Fitting a nanobody to the helices of a PIN family toxin

How does a binder grip a surface where greasy and charged side chains sit side by side? Our target, a putative bacterial PIN family toxin component from a toxin-antitoxin system, poses that problem. Its helices present the hydrophobic Leu25, Leu28, Trp64, Ile67 and Leu71 among Glu21, Glu22, Arg63 and Glu70, with Asp31 on a nearby loop. Covering the first group sheds water favorably, while burying the second without partners is costly.

Nothing here is measured in a lab: the structures are predicted, and each effect is judged from the computed interface.

The target: MKVIIDTNVLLSAAWKDKTPEEVVLWILSQDDWEWVVSEDILTEYREVIHREKFGLDSEILDRWETIIRELTTLIDINIDIEFPRDKRDAKFLACALISQADYFITGDKDFSEAKKIINTTVISVSAFKNLVIQK

The starting nanobody: QVQLVESGGGLVQAGGSLRLSCAASGYTPDFLVAGWFRQAPGKEREGVAAMSSFSDSRLYADSVKGRFTISRDKGKNTVYLQMDSLKPEDTATYYCAARFAGGAPSRERQWGQGTQVTVSS

Co-folded model of the target and the binder:
Amino acid sequence: MKVIIDTNVLLSAAWKDKTPEEVVLWILSQDDWEWVVSEDILTEYREVIHREKFGLDSEILDRWETIIRELTTLIDINIDIEFPRDKRDAKFLACALISQADYFITGDKDFSEAKKIINTTVISVSAFKNLVIQK
Amino acid sequence: QVQLVESGGGLVQAGGSLRLSCAASGYTPDFLVAGWFRQAPGKEREGVAAMSSFSDSRLYADSVKGRFTISRDKGKNTVYLQMDSLKPEDTATYYCAARFAGGAPSRERQWGQGTQVTVSS
């Protein structure tokens, strides 16, 4: 199983929000699950978690930097694929298409146009916990 | 190279308790993720409990929630599974597993050899 995690979900987990943190831990603890990323996704992760306004402790930052570097599966996005109506999330949608990801865990998002192209289940953090983890 | 060694398994009556230990040997960085898995004869291996170095969250399988507690010894790179109110269906080989920073292969889970837990009625 392959999962893509939106940057805001990662940030929430780094803030120690209960449900995002538990979902990320569960994915990392499963033998048959992969947290997939692209270079563009990793760049966004690093930039966002290091923003001074979020005030994350340096020890927490070092641990999450290590996690996203070492415990993710890097997918090569070598095809120019555009999502004209979802430009802010295009990097995640491109990764979802190329990796054949099973889930994209994000906030309360509606990707009605992109869902016509990708086969990835777009799911909230709470829904993933309730329907995938606790099933 | 890291080697994980489980201990504390054995035979116990239903309702009893056991504490499993998982010690890493050799030079080891801190773990990123650690957990316990179990496999009963004729069944698939299942996750029992998990923890990480990045959070205070602990995960448990529904079948053990409230009865089992995962913990660590911060200074010794040792992970524990406290098993209380044991049931015959908890009978299995228990394995610890961990993923470590910076080691090759850091992305791959390292496994112990397993320890047997047998719960008699």
């Amino acid at each position: 199983m392959k999962v893509i995690i939106d940057t805001n979900v990662l940030l929430s987990a780094a803030w120690k929000d209960k449900t995002p943190e538990e979902v990320v831990l569960w994915i990392l603890s499963q033998d048959d699950w992969e947290w997939v990323v692209s270079e563009d996704i990793l760049t966004e992760y690093r930039e966002v978690i290091h923003r001074e306004k979020f005030g994350l402790d340096s020890e927490i930052l070092d641990r999450w930097e290590t996690i996203i570097r070492e415990l993710t599966t890097l997918i090569d996005i070598n095809i120019d694929i555009e999502f004209p109506r979802d430009k802010r999330d295009a990097k995640f949608l491109a990764c979802a298409l190329i990796s054949q990801a099973d889930y994209f865990i994000t906030g309360d998002k509606d990707f009605s146009e992109a869902k016509k192209i990708i086969n990835t289940t777009v799911i909230s953090v709470s829904a993933f916990k309730n329907l995938v983890i606790q099933k | 190279q890291v080697q994980l060694v489980e201990s504390g398994g054995g035979l116990v009556q239903a309702g009893g308790s056991l504490r499993l230990s998982c010690a890493a040997s050799g030079y080891t960085p801190d773990f990123l993720v650690a957990g316990w898995f179990r496999q009963a004869p004729g069944k698939e291996r299942e996750g029992v409990a998990a923890m990480s170095s990045f959070s205070d969250s602990r995960l448990y399988a529904d079948s053990v929630k409230g009865r089992f507690t995962i913990s660590r010894d911060k200074g010794k790179n040792t992970v524990y599974l406290q098993m209380d109110s044991l049931k015959p269906e908890d009978t299995a080989t228990y394995y610890c597993a961990a993923r470590f920073a910076g080691g090759a292969p850091s992305r791959e889970r390292q496994w112990g050899q397993g320890t047997q837990v047998t719960v008699s009625s």

Numbering runs sequentially along each chain and follows no antibody scheme. Mutated residues always belong to the nanobody, and the residues they touch belong to the target. Each round modifies the working design, the best one so far.

Round one combines Phe54Tyr in CDR2 with Arg99Val and Gly102Asn in CDR3. Phe54 lies against Leu25, Leu28, Arg63, Trp64 and Ile67. Arg99 touches Leu71 and hydrogen bonds to Leu28's backbone, while Gly102's backbone bonds to Glu70. When tested, this variant is predicted to come out far behind the working design. It has no reliable modelled placement, so contacts cannot tell us which mutation is responsible.

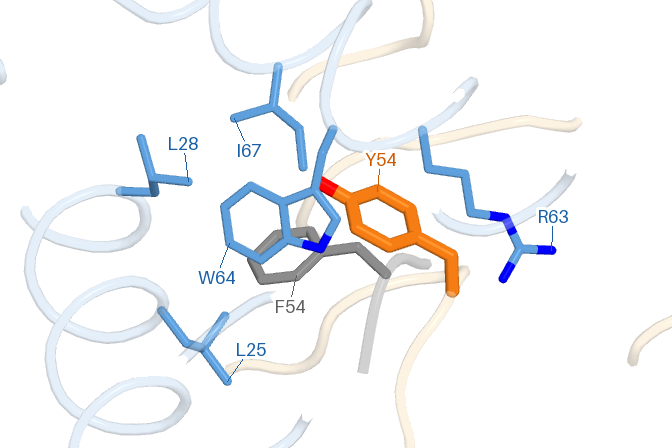
Phe54Tyr laid onto the earlier design's pose near Leu25, Arg63 and Trp64, with the old side chain gray, the new one orange and target residues blue. Dashes in these pictures mark polar contacts in a single prediction; only those that persist from model to model count as bonds in the text.

Round two pairs Phe31Ile in CDR1 with Arg109Leu in CDR3. Phe31 has no lasting contact, whereas Arg109 forms a salt bridge with Asp31 and bonds to the backbone of Leu28 and Ser29. For this variant, the predicted strength of binding grows, and both mutations are kept. Ile31 stays clear of the target, and Leu109 rests against Asp31. The nanobody's Arg45 also loses its salt bridge to Asp31, but Arg99 gains a hold on Leu28 and Gln30's backbone, and Ser55 bonds to Glu21. Perhaps a less crowded, less positive patch lets the loops settle.

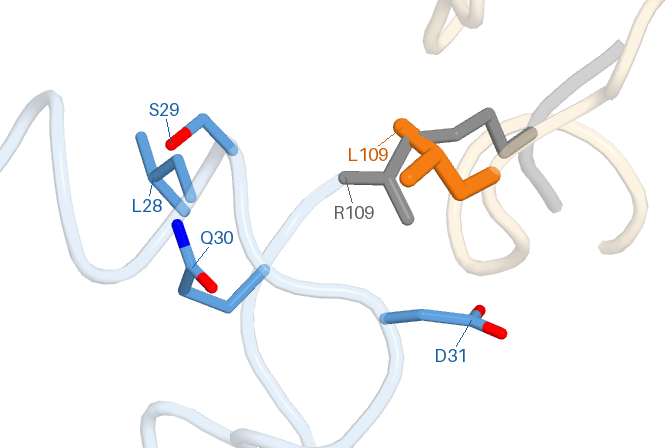
Arg109Leu beside the target's Leu28, Ser29, Gln30 and Asp31.

Round three brings Leu32Arg in CDR1 and Ser106Ala in CDR3. Leu32 sits against Thr66 and Leu71, and Ser106 only grazes Glu70 and Leu71. Relative to the working design, predicted binding deteriorates sharply. No dependable pose emerges, though a charge forced against Leu71 is a plausible cause.

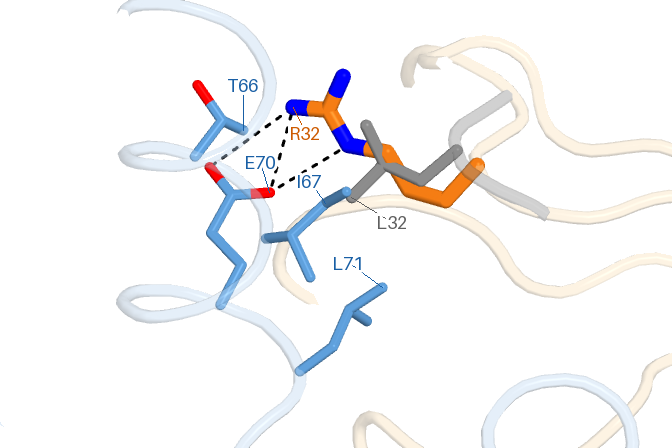
Leu32Arg with the target's Thr66, Ile67, Glu70 and Leu71.

Round four tries Ser52Leu and Ser57Ala in CDR2, plus Glu108Lys in CDR3. Ser52 hardly reaches Leu25, Ser57 hydrogen bonds to Glu21, and Glu108 has no stable partner. Compared with the working design, this binder shows a predicted gain in affinity, and all three mutations carry forward. Leu52 now nestles against Glu21, Leu25 and Trp64. Ala57 still touches Glu21, Lys108 brushes Asp31, and the nanobody's Asp30 gains a salt bridge to Arg63. Filling a hydrophobic gap at 52 is an appealing explanation, although the shift in charge could also help on this acidic surface.

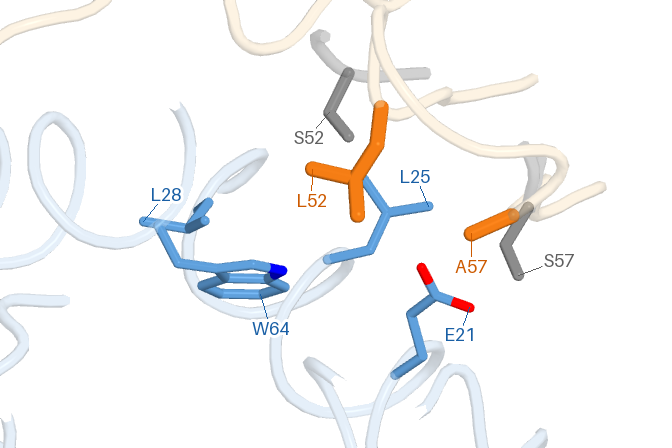
Ser52Leu and Ser57Ala facing the target's Glu21, Leu25, Leu28 and Trp64.

Round five turns to Gly102Ala and Leu109Tyr. Gly102 bonds through its backbone to Glu70, and Leu109 now does the same to Asp31. If we introduce this pair, we expect looser binding. Ala102 leaves the target, and the nanobody's Gly103 also lets go of Glu70. Tyr109 trades the Asp31 hydrogen bond for one to Ser29's backbone, while Arg99 loses its packing against Leu28 and its bond to Gln30. Either mutation could be unsettling CDR3.

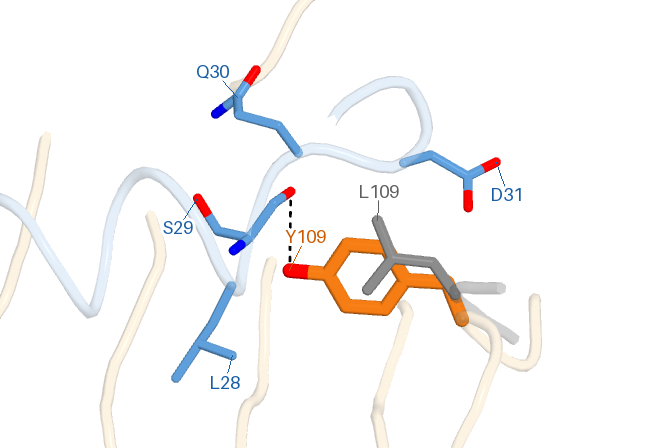
Leu109Tyr next to the target's Ser29, Gln30 and Asp31.

Round six joins Leu52Phe with Lys108Thr. Leu52 contacts Glu21, Leu25 and Trp64, and Lys108 skims Asp31. Put to the test, the pair should land far behind the working design. Thr108 makes no lasting contact, and Phe52 meets Leu25 and Ser29 but misses Trp64. The whole nanobody shifts, breaking the salt bridge from its Asp30 to Arg63. The ring probably cannot fit where leucine does.

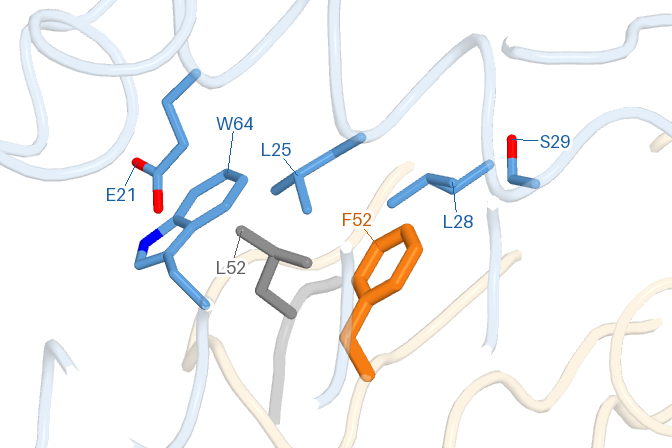
Leu52Phe among the target's Glu21, Leu25, Ser29 and Trp64.

Round seven makes Phe54Tyr, Arg58His and Leu59Gly, all in CDR2. Phe54 now lies against Arg63, Trp64 and Ile67, Arg58 is at the fringe of Glu22 and Leu25, and Leu59 covers Glu22, Leu25 and Trp26. Here the computed strength of binding shrinks greatly. Tyr54 keeps only Arg63, while His58 and Gly59 scarcely reach Leu25. Uncovering hydrophobic surface on both helices likely explains the drop.

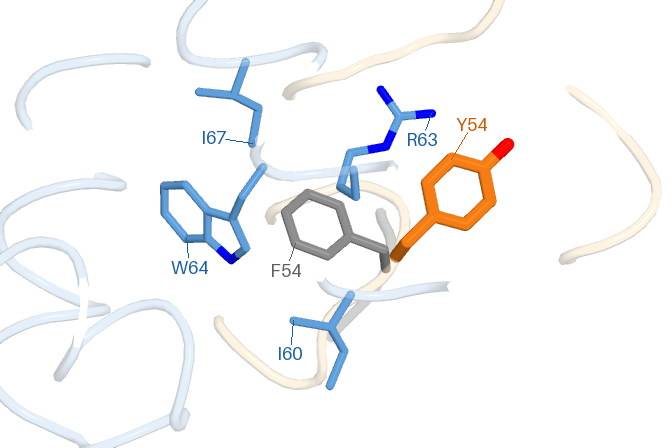
Phe54Tyr with the target's Ile60, Arg63, Trp64 and Ile67.

Round eight tests Leu52Met with Phe100Trp in CDR3. Leu52 sits by Glu21, Leu25 and Trp64, and Phe100 has only glancing contact with Glu70 and Leu71. Predicted binding persists about unchanged, so the working design stays. Met52 retains Leu25 and Trp64, and Trp100 remains peripheral. A flexible hydrophobic chain apparently can stand in for leucine.

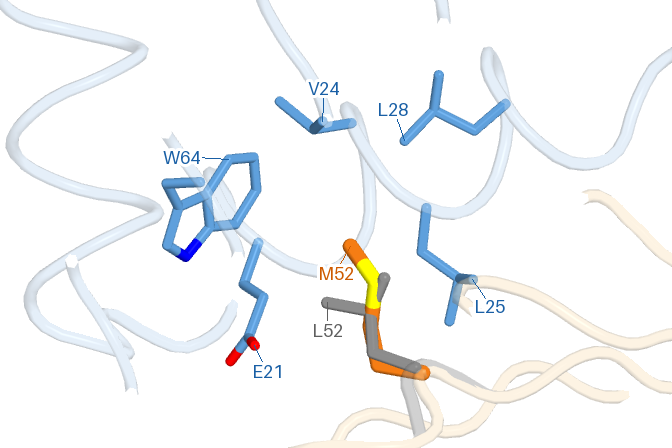
Leu52Met near the target's Glu21, Leu25, Leu28 and Trp64.

Round nine combines Leu52Ile, Phe54Leu and Phe100Trp. Leu52 and Phe54 both touch Trp64, with Phe100 at the rim near Glu70. Against the working design, this binder shows a large predicted loss of affinity. Ile52 holds only Leu25, Leu54 merely brushes the target's Glu59 and Arg63, and Trp100 drifts clear. Since Trp100 was tolerated in round eight, the likelier problem is that neither CDR2 replacement reaches Trp64. Shape seems to matter as well as greasiness.

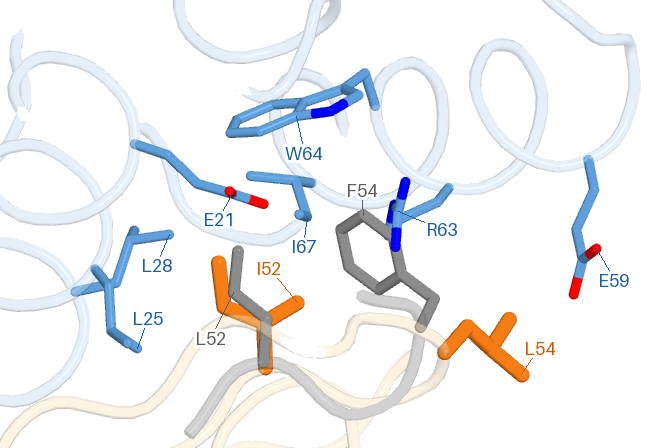
Leu52Ile and Phe54Leu with the target's Leu25, Glu59, Arg63 and Trp64.

Round ten pairs Ala101Thr in CDR3 with Leu109Tyr. Ala101 lightly touches Thr66 and Glu70, and Leu109 rests on Asp31. With these introduced, the prediction is looser binding. Thr101 gains firmer contact with Thr66, but Tyr109 again swaps the Asp31 bond for Ser29's backbone, and Arg99 again loses its packing against Leu28. The repetition points toward tyrosine, though it is never tested alone.

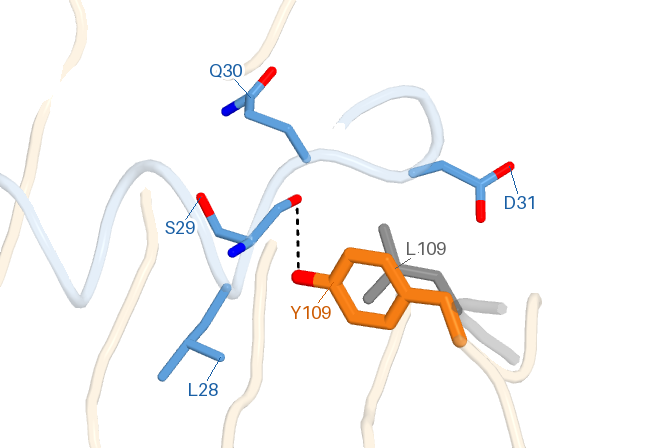
Leu109Tyr alongside the target's Leu28, Ser29 and Asp31.

Round eleven tries Thr28Asp in CDR1 and Arg99Lys. Thr28 has no regular partner. Arg99 leans on the target's Leu28 and Leu71 and bonds to the backbone of Leu28 and Gln30. This variant should come out ahead of the working design in predicted binding, and it takes over. Asp28 stays off the target. Lys99 keeps everything except the Gln30 bond, and the nanobody's Leu32 gains contact with Thr66 and Ile67. The slimmer lysine may allow closer seating, but an indirect effect of Asp28 is also possible.

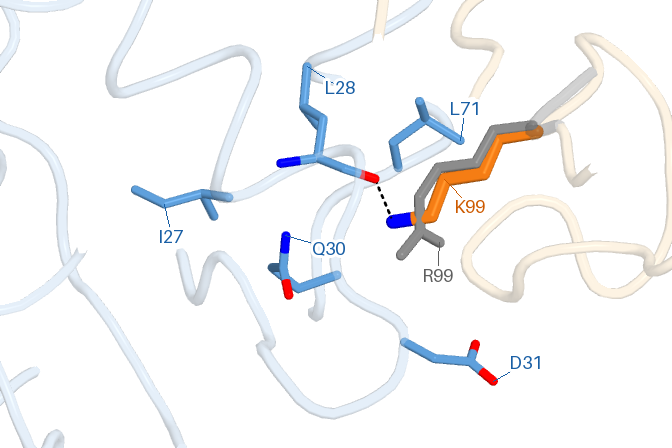
Arg99Lys amid the target's Leu28, Gln30, Asp31 and Leu71.

Round twelve combines Leu52Phe and Leu59Phe. The first leucine spans Glu21, Leu25 and Trp64, and the second spans Glu22, Leu25 and Trp26. For this variant, modelled binding strength shrinks drastically. Phe59 preserves leucine's contacts, but Phe52 again moves toward Ser29, and the salt bridge to Arg63 again breaks. That makes the ring at 52 the stronger suspect.

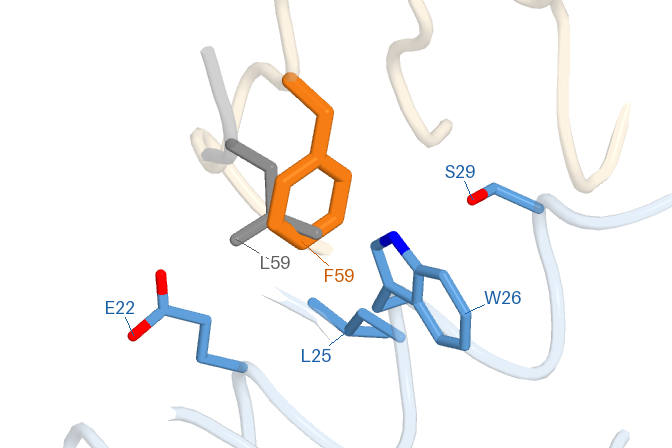
Leu59Phe over the target's Glu22, Leu25, Trp26 and Ser29.

Round thirteen brings Leu52Tyr, Leu59Ile and Phe100Arg. The leucines flank Leu25, reaching Trp64 and Trp26 respectively, and Phe100 grazes Glu70. Relative to the working design, computed binding deteriorates steeply. Tyr52 bonds to Leu25's backbone but, like phenylalanine, abandons Trp64 for Ser29. Ile59 hardly meets Glu22 and Trp26, and Arg100 finds no partner. The new hydrogen bond seems poor compensation for the lost packing.

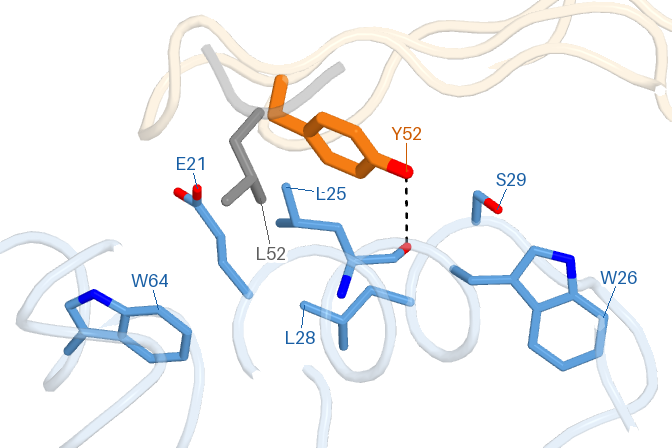
Leu52Tyr with the target's Leu25, Trp26, Ser29 and Trp64.

Round fourteen tests Leu52Lys and Lys99Ile. Leu52 lies against Glu21, Leu25 and Trp64, while Lys99 touches Leu28 and Leu71 and bonds to Leu28's backbone. Compared with the working design, this binder shows a severe loss of predicted affinity. No trustworthy pose is found, so we can only infer the cause: lysine may bury a charge at 52, and isoleucine's side chain cannot donate a hydrogen bond at 99.

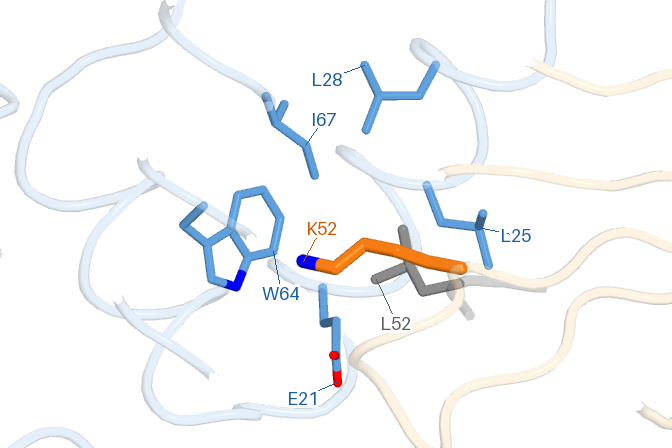
Leu52Lys laid onto the earlier design's pose near the target's Glu21, Leu25 and Trp64.

Round fifteen pairs Ala57Val with Ser106Ala. Ala57 touches Glu21, and Ser106 now hydrogen bonds to Glu70. If we introduce both, we expect roughly steady binding, and neither is adopted. Val57 extends to Glu22 and Leu25, while Ala106 loses the hydrogen bond. The effects may be small or may cancel. Tolerance of Ala106 also casts more suspicion on Arg32 in round three.

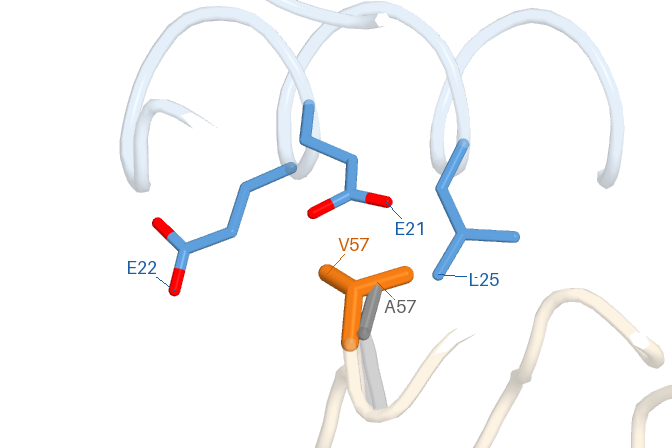
Ala57Val beside the target's Glu21, Glu22 and Leu25.

Round sixteen makes Ala50Met and Phe54Trp in CDR2, plus Arg107Ile in CDR3. Ala50 touches Leu25, Phe54 meets Arg63, Trp64 and Ile67, and Arg107 stretches over Leu71, Thr72 and Thr73. The trio is predicted to come out behind the working design. Met50 adds Ser29, Trp54 keeps phenylalanine's partners, and Ile107 retains only Leu71. The nanobody's Leu52 loses Trp64 and its Leu32 loses Ile67, suggesting that the added bulk props the interface open.

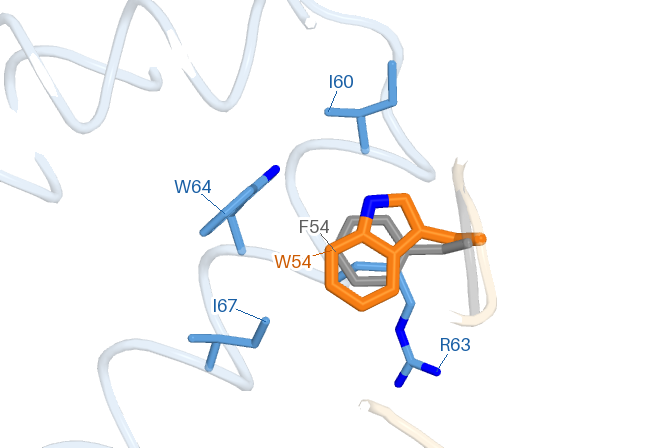
Phe54Trp against the target's Ile60, Arg63, Trp64 and Ile67.

Round seventeen combines Ala57Val and Leu109Phe. Ala57 contacts Glu21, and Leu109 rests on Asp31 and bonds to it through its backbone. For this variant, the predicted strength of binding persists, leaving the working design in place. Val57 again reaches Glu22 and Leu25. Phe109 adds Ser29 and keeps the Asp31 bond, although the nanobody's Trp111 loses its own bond to Asp31. A ring evidently fits here, so tyrosine's trouble may lie in its hydroxyl.

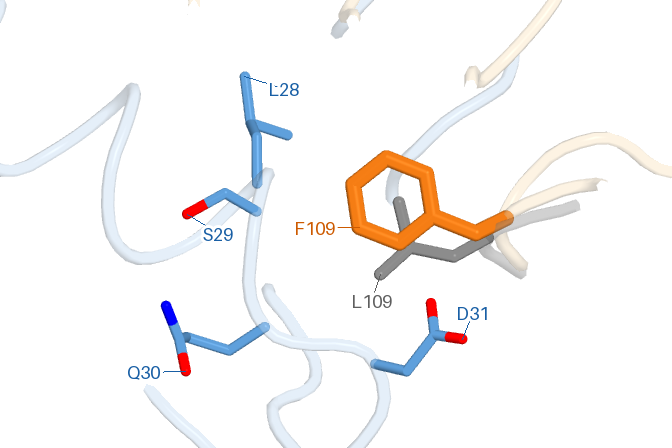
Leu109Phe with the target's Ser29, Gln30 and Asp31.

The best design overall comes from round eleven and carries Thr28Asp, Phe31Ile, Ser52Leu, Ser57Ala, Arg99Lys, Glu108Lys and Arg109Leu. It is predicted to bind far better than the starting nanobody, with a confidently modelled interface.

Its sequence: QVQLVESGGGLVQAGGSLRLSCAASGYDPDILVAGWFRQAPGKEREGVAAMLSFSDARLYADSVKGRFTISRDKGKNTVYLQMDSLKPEDTATYYCAAKFAGGAPSRKLQWGQGTQVTVSS

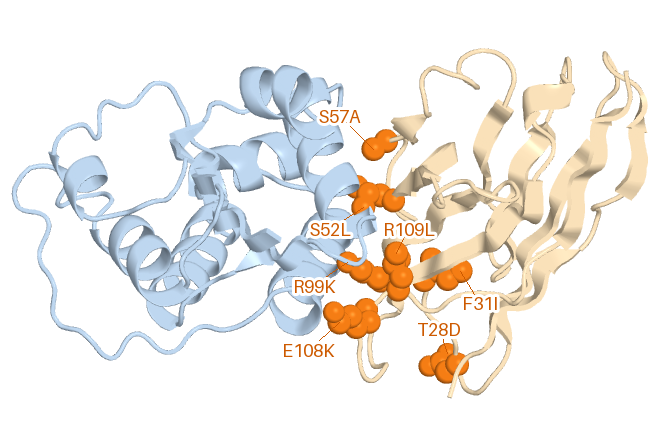
The final complex, with the target pale blue, the nanobody pale orange and the side chains that differ from the start as orange spheres.

What does this target want? Allowing that mutations always came in groups, the predictions favor a closely fitted hydrophobic core from CDR2. That means leucine or methionine at 52 reaching Leu25 and Trp64, phenylalanine at 54 against Arg63, Trp64 and Ile67, and leucine at 59 covering Leu25 and Trp26. Alanine suffices at 50 and 57. In CDR1, they favor Leu32 against Ile67 and Leu71, with Asp30 pairing with Arg63. In CDR3, they favor a long hydrogen bond donor at 99, such as lysine, to reach Leu28's backbone, along with Gly102 by Glu70, Arg107 over Leu71, and leucine or phenylalanine at 109 by Asp31.

The predictions argue against aromatic, beta-branched or charged side chains at 52, replacing Phe54, a charge at 32, glycine at 59, valine or isoleucine at 99, and tyrosine at 109. Above all, they favor keeping the target's Leu25 and Trp64 covered by side chains that fit without displacing their neighbors.